Designing a minibinder against a putative HNH endonuclease

The target is a putative HNH endonuclease from Drulisvirus, possibly a single domain of the full protein. Its binding site is made mostly of loops, with a few strand residues, and mixes aromatic and aliphatic side chains with polar ones.

Target sequence: MKTKLGIKATRRGLGVRDVFFYSEYYPTLLLYRNRLDEQDRFVPVGIHRAKYLRCNYGYVHDIVWEYHHGPKPKGLWVDHINGNGWDNRIANLRLVTPAENRANYDGSRKPFIPECKKC

The starting binder is a helical protein of 64 residues: LPFFEEPKSEEQRKSVIKEFAKSFIKRDPEAASYENIVGFLMGAGLSEEEAREMLEEILKEVYQ

Backbone model:
């Protein structure tokens, strides 16, 4: 069973760092540590659903956050500073309250999809 | 390509990023929108112009 913050591996004595690898040289990428797909040498983490990347363990932004900081506090959300839900480098992630997440605090934050149009 | 080492050049770094983007498109082609991939590439450090150019190359390679 998977919870909003819980990664199944972290609950069973395996930490996020045991399942995943975050590369400082390719910081937007999260990789499965132990999946080398037919000699591709890496398997990227994430299947997208419109705005965010997800996998069976949860949202990639939550995984990247917890990779670096441990379990996130209850009642807080991981937010993408630049508004791009596919940009999961740690420097682009911050904790916010739900109210802060809904607020456009200075107008510089842009939606992931440019306002040019919707599909 | 070695993910545990600093890339030797910006060209090599971009080549690695391009291969990851191709992996996303191949895994879920109907869900990988143009704007989502551009956003991914920009998050990897490319300018918008660079990201769009790279995506056009990717699409030719994946769908050719």
């Amino acid at each position: 069973m998977k919870t909003k913050l819980g990664i199944k591996a972290t609950r069973r004595g395996l930490g996020v760092r045991d399942v995943f690898f975050y590369s400082e040289y390719y910081p937007t990428l999260l990789l499965y540590r132990n999946r080398l797909d037919e000699q591709d040498r890496f398997v990227p983490v994430g299947i997208h659903r419109a705005k965010y990347l997800r996998c069976n363990y949860g949202y990639v932004h939550d995984i990247v956050w917890e990779y670096h900081h441990g379990p996130k506090p209850k009642g807080l959300w991981v937010d993408h500073i630049n508004g791009n839900g596919w940009d999961n480098r740690i420097a682009n992630l911050r904790l916010v309250t739900p109210a802060e997440n809904r607020a456009n605090y200075d107008g510089s934050r842009k939606p992931f999809i440019p306002e040019c149009k919707k599909c | 390509l070695p993910f545990f080492e600093e890339p030797k050049s910006e060209e090599q770094r971009k080549s690695v990023i391009k291969e990851f983007a191709k992996s996303f498109i191949k895994r879920d082609p109907e869900a990988a929108s143009y704007e989502n991939i551009v956003g991914f590439l920009m998050g990897a450090g490319l300018s918008e112009e660079e990201a769009r150019e790279m995506l056009e190359e990717i699409l030719k390679e994946v769908y050719q």

All structures and effects on binding described here come from computation, and none has been measured.

The first variant, F4A/G39I, is predicted to improve binding. In the binder's N-terminal loop, Phe4 lay against target Phe21; in a shifted pose, Ala4 meets target Leu31, Asp40, Arg41 and Phe42, with a backbone hydrogen bond to Asp40. In helix 2, Gly39 offered only a backbone hydrogen bond to target Asn84, whereas Ile39 covers Asn84, Trp86 and Asp87. Binder Asn36 also gains a hydrogen bond to target Asn84. Either mutation could be responsible, and both are carried forward.

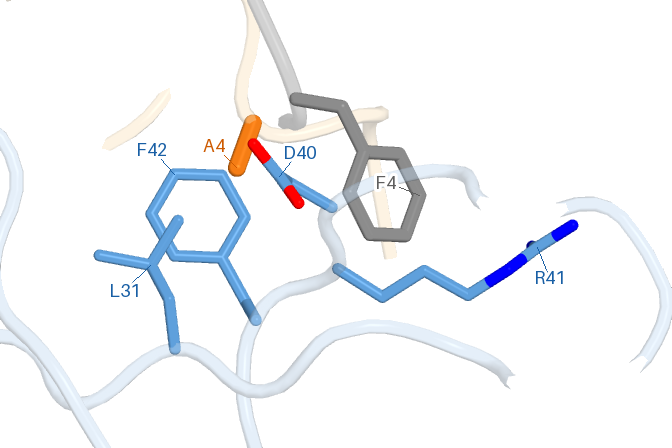
F4A, with the old binder laid onto the new pose, showing the old side chain in gray, the new one in orange and target Leu31, Asp40, Arg41 and Phe42 in blue. Here and below, any dashes link polar atoms that lie close in one sampled model; the text counts only contacts that most of the models share.

Adding L1S/G43A is expected to help greatly. Leu1 only grazed target Phe42 and Pro44, and Ser1 has no stable partner. In helix 2, Gly43 made a backbone hydrogen bond to target Thr28, while Ala43 rests against target Asp87 and Arg89. Its methyl group may fill a small gap and steady the helix, although its effect is not isolated. Both mutations are kept.

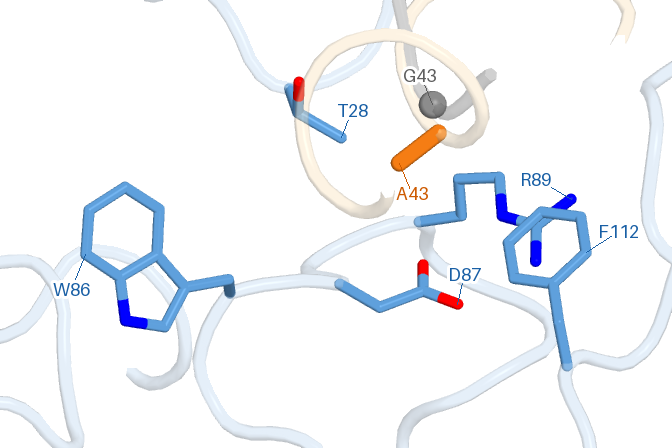
G43A among target Thr28, Trp86, Asp87 and Arg89.

F24L/F40G is predicted to impair binding severely. Phe24 in helix 1 lay against target Val45, Ile47, Leu53 and Trp86, and Phe40 in helix 2 against target Leu29 and Leu53. The variant cannot be placed reliably on the target, plausibly because removing both rings leaves this hydrophobic patch poorly covered. It is discarded.

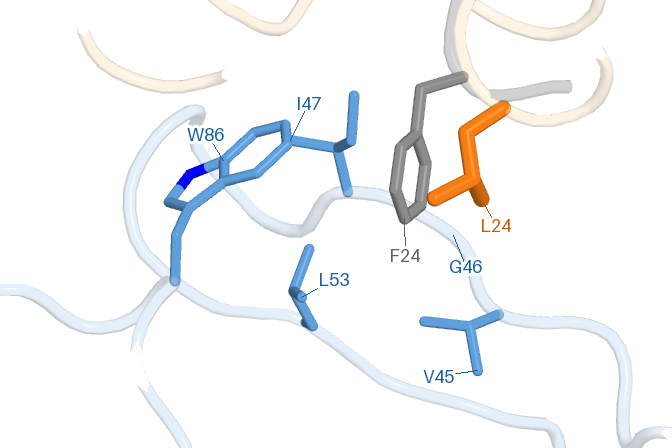
F24L, laid onto the earlier design's pose, beside target Val45, Ile47, Leu53 and Trp86.

The combination P2Q/A4H/F40Y is expected to hurt. Gln2 brushes target Tyr26, and His4 keeps the contact with target Phe21. Tyr40 forms hydrogen bonds to target Thr28 but leaves Leu29, while binder Phe24 loses target Ile47 and Leu53, and binder Asn36 loses its hydrogen bond. Accommodating the hydroxyl may cost more than it returns, and the mutations are dropped.

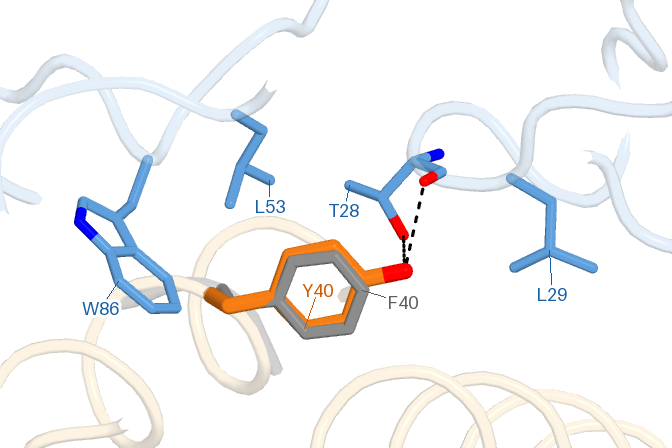
F40Y with target Thr28, Leu29, Leu53 and Trp86.

F3E/G45Q is predicted to be neutral. Phe3 hardly reached target Ser23, whereas Glu3 contacts target Phe42 and hydrogen bonds to its backbone. Gln45 meets target Pro27, where glycine had no partner, but binder Ala4 loses target Phe21. New contacts from flexible loops need not bring a net gain, and the best design so far is unchanged.

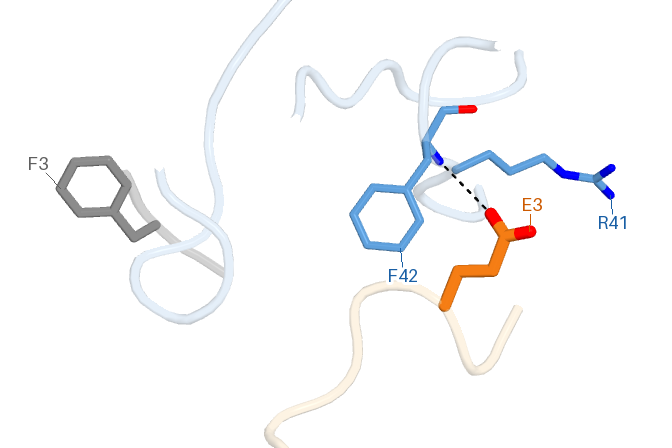
F3E near target Arg41 and Phe42, with the old binder laid onto the new pose.

A31S/N36D is predicted to be strongly deleterious. Ala31, in the loop before helix 2, touched target Ile47, and Asn36 lay against target Trp86 while hydrogen bonding to Asn84. The pose shifts, and neither replacement holds a contact. Aspartate matches asparagine in size but is charged and lacks its hydrogen bond donor, which may matter here. Neither mutation is kept.

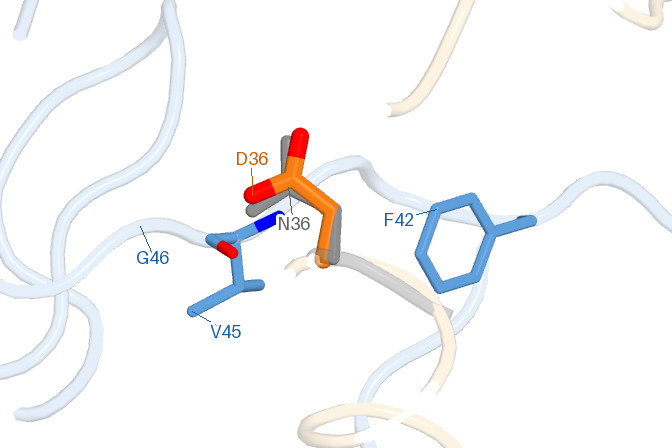
N36D with target Phe42, Val45 and Gly46, the old binder superimposed on the new pose.

E6D/A32L/I39V is expected to hurt. The two loop changes alter little: Asp6 still meets target Tyr25, and Leu32, like alanine, only skims target Ile47. Val39, however, retains target Asp87 while giving up Asn84 and Trp86, suggesting that valine is too short to span this surface. The variant is set aside.

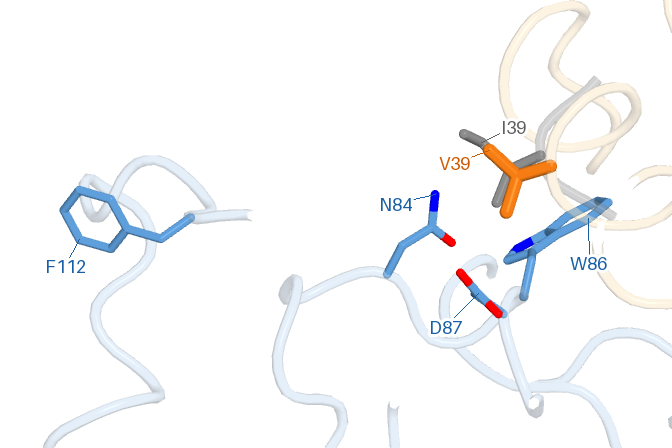
I39V facing target Asn84, Trp86 and Asp87.

The pair F3V/N36S is predicted to impair binding. In a shifted pose, Val3 trades a faint contact with target Ser23 for Gln39 and Arg41. Ser36 stays against target Trp86 but lacks the hydrogen bond to Asn84, perhaps for want of reach. The pair is not retained.

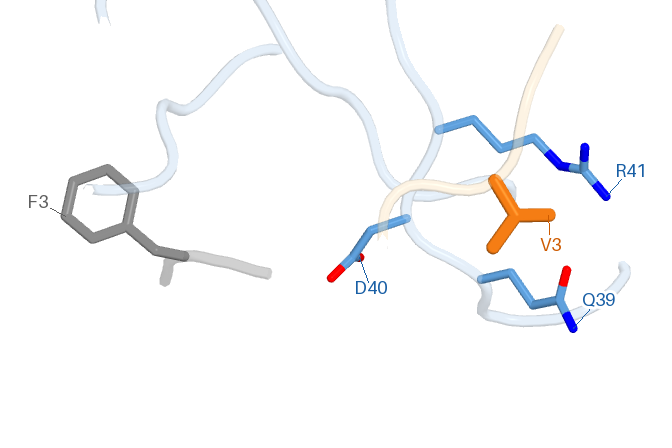
F3V beside target Gln39, Asp40 and Arg41, with the old binder laid onto the new pose.

F3A/A44Y is expected to hurt badly. Ala3 only grazes target Gln39, Asp40 and Arg41. In helix 2, Ala44 lightly touched target Pro27 and Thr28; Tyr44 presses on both and on Leu29, and hydrogen bonds to Thr28. Yet the pose shifts and binder Ala4 loses target Phe21, so the large ring may be a poor fit despite its contacts. Both mutations are dropped.

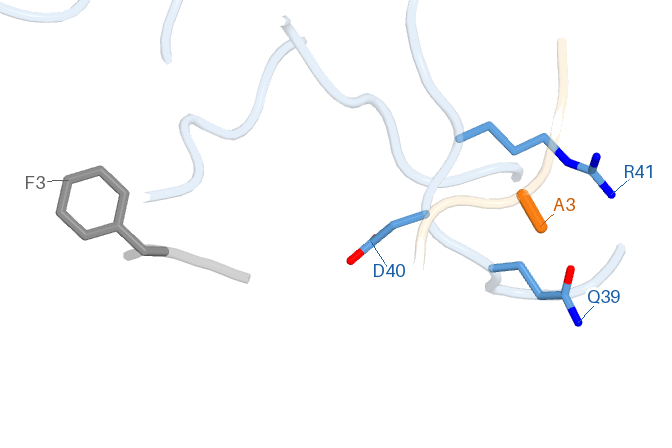
F3A near target Gln39, Asp40 and Arg41, the old binder superimposed on the new pose.

F20L/A43D is predicted to be highly deleterious, and no reliable binding arrangement emerges. Phe20 in helix 1 covered target Leu29, Phe42 and Val45, and Ala43 sat against target Asp87 and Arg89. A carboxylate beside Asp87 could be repelled, though the change at binder position 20 may also contribute. The best design so far stands.

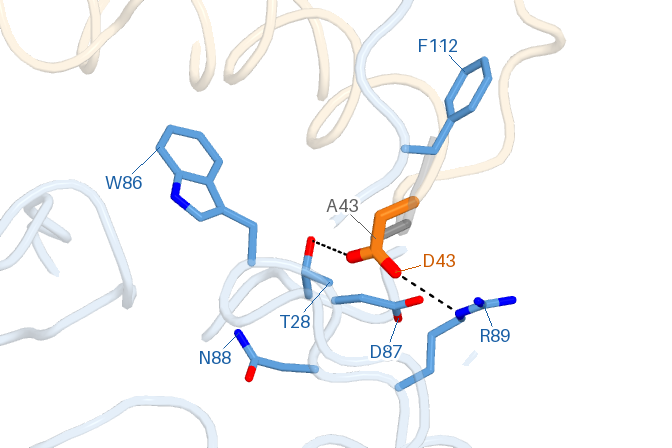
A43D among target Thr28, Trp86, Asp87, Asn88 and Arg89.

E5P/E6K/F20I is predicted to be beneficial. In the N-terminal loop, Pro5 brushes target Tyr26 where glutamate brushed Tyr25, and Lys6 preserves the contact with target Tyr25. Ile20 keeps only target Phe42 of the former ring's partners. Elsewhere, binder Arg13 gains contact with target Tyr25 and a hydrogen bond to its backbone, and binder Phe40 reaches target Trp86. A smaller side chain or a stiffer loop may let these residues settle closer. All three mutations join the best design so far.

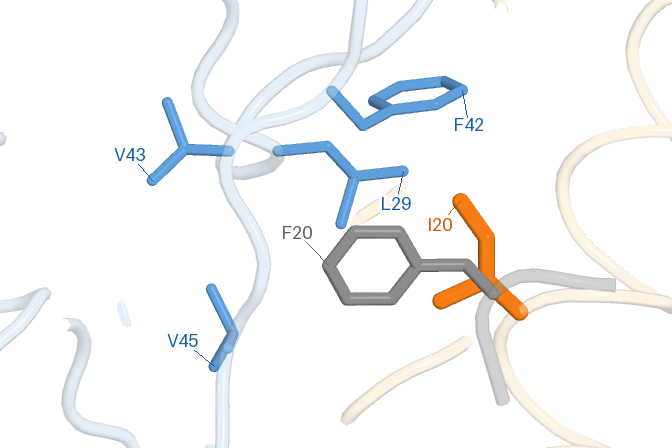
F20I with target Leu29, Phe42, Val43 and Val45.

On this background, K6N/D28E is expected to hurt. Asn6 still meets target Tyr25, and the longer Glu28, in the loop after helix 1, makes fuller contact with target Ile47. However, binder Ala31 loses target Ala50 and binder Phe40 loses target Trp86, which may outweigh that gain. The variant is discarded.

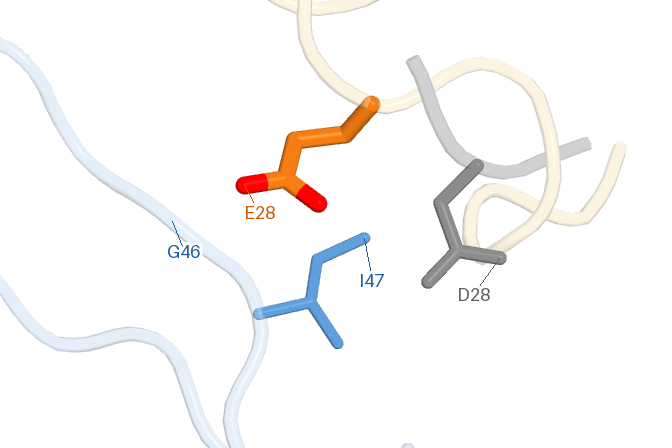
D28E beside target Gly46 and Ile47.

A31S/A44Y/R52N is predicted to impair binding greatly. Ser31 keeps alanine's contacts with target Ile47 and Ala50, and position 52 in helix 3 has no stable partner before or after. Tyr44 leans on target Thr28 and Leu29, with a backbone hydrogen bond to Thr28, while binder Ala43 loses its packing there. The tyrosine may be displacing its neighbor. None of the three is kept.

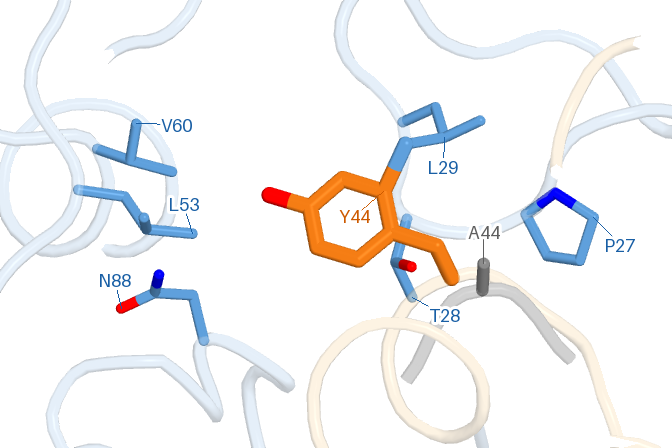
A44Y with target Pro27, Thr28, Leu29 and Leu53.

K6M/N36Q is expected to hurt considerably. Met6 contacts target Tyr25 as lysine did. Gln36 remains against target Trp86 but loses the hydrogen bond to Asn84. Glutamine carries the same amide one methylene farther out, so the bond seems to depend on exact length. The mutations are dropped.

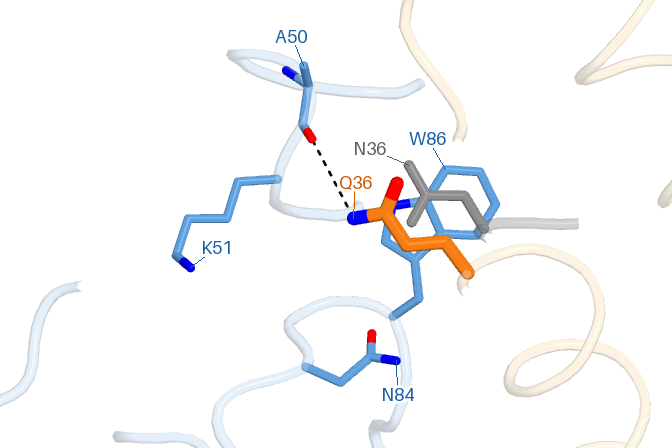
N36Q near target Ala50, Lys51, Asn84 and Trp86.

F3L/I39P is predicted to be strongly deleterious. Leu3 gains only a glancing contact with target Phe21. Pro39 abandons target Asn84, Trp86 and Asp87 for Ile113, the pose shifts, and binder Asn36 and Ala43 lose their hydrogen bonds. Proline lacks a backbone NH and probably distorts helix 2. The variant is set aside.

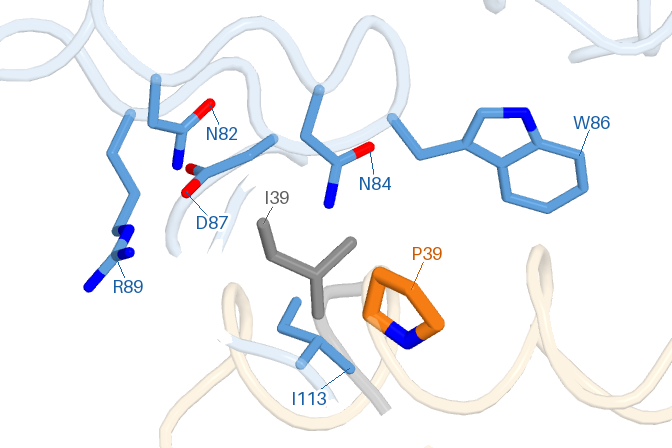
I39P with target Asn84, Trp86, Asp87 and Ile113.

S1L/I20F/N36S is predicted to impair binding sharply. Leu1, like serine, has no lasting contact, and Phe20 recovers target Leu29 and Val45. Ser36 again keeps target Trp86 without bonding to Asn84, and in the shifted pose binder Ala43 loses its backbone hydrogen bond to target Thr28. The restored ring apparently does not compensate, and nothing is carried forward.

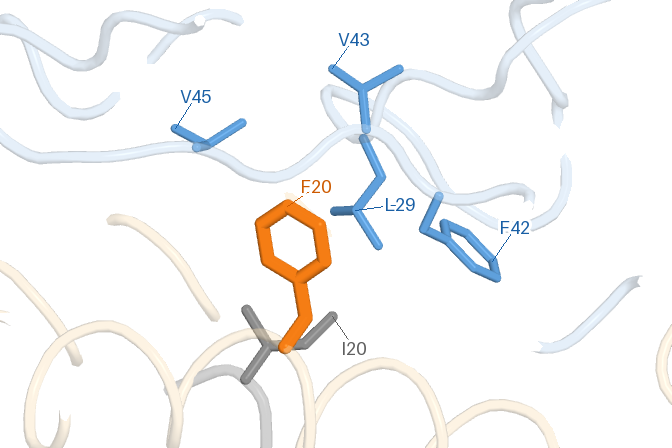
I20F facing target Leu29, Phe42, Val43 and Val45.

R27L/N36R is expected to hurt. Arg27 in helix 1 hydrogen bonded to the backbone of target Val45, which a leucine side chain cannot do. Arg36 stays on target Trp86 but bonds to the backbone of Ala50 instead of to Asn84. Binder Ile37 and Phe40 both lose target Trp86, possibly crowded away by the long side chain. The pair is not retained.

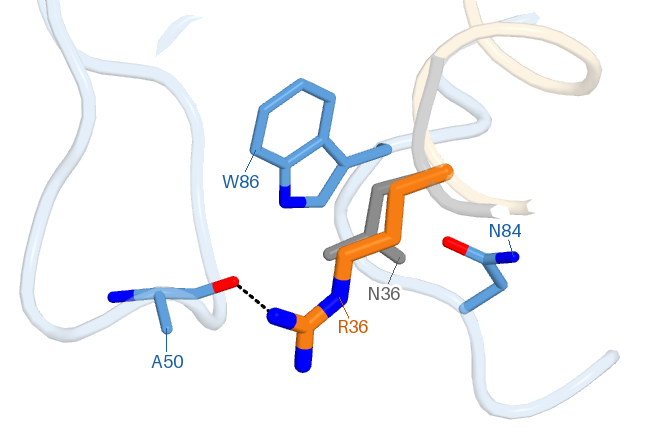
N36R beside target Ala50, Asn84 and Trp86.

The best design overall carries L1S/F4A/E5P/E6K/F20I/G39I/G43A. It is predicted to bind far better than the starting design, and its interface is modelled with confidence.

Final sequence: SPFAPKPKSEEQRKSVIKEIAKSFIKRDPEAASYENIVIFLMAAGLSEEEAREMLEEILKEVYQ

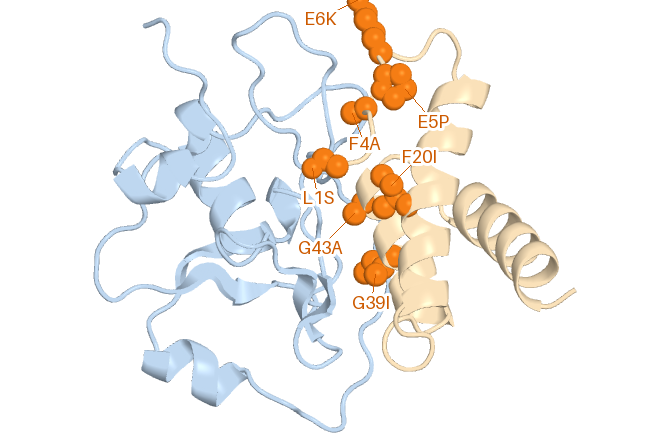
The final complex, with the target in pale blue, the binder in pale orange and the side chains that differ from the start as orange spheres.

The predictions favor a binder that surrounds target Trp86 and covers nearby Leu29, Val45, Ile47 and Leu53 with hydrophobic side chains: phenylalanine at binder positions 24 and 40, and isoleucine at 37 and 39. Helix 2 does best with asparagine at 36, bonding to target Asn84, and small alanines at 43 and 44 near target Thr28. On helix 1, aliphatic Val16, Ile17 and Ile20 cover target Tyr26 and Phe42, while binder Arg13 and Arg27 hydrogen bond to the target backbone.

Because the mutations come in groups, each preference is an inference. With that caution, the predictions argue against removing both central rings, changing the length or charge of binder Asn36, and placing valine or proline at 39, tyrosine at 40 or 44, or aspartate at 43. They favor preserving this closely fitted center over adding contacts around its edge.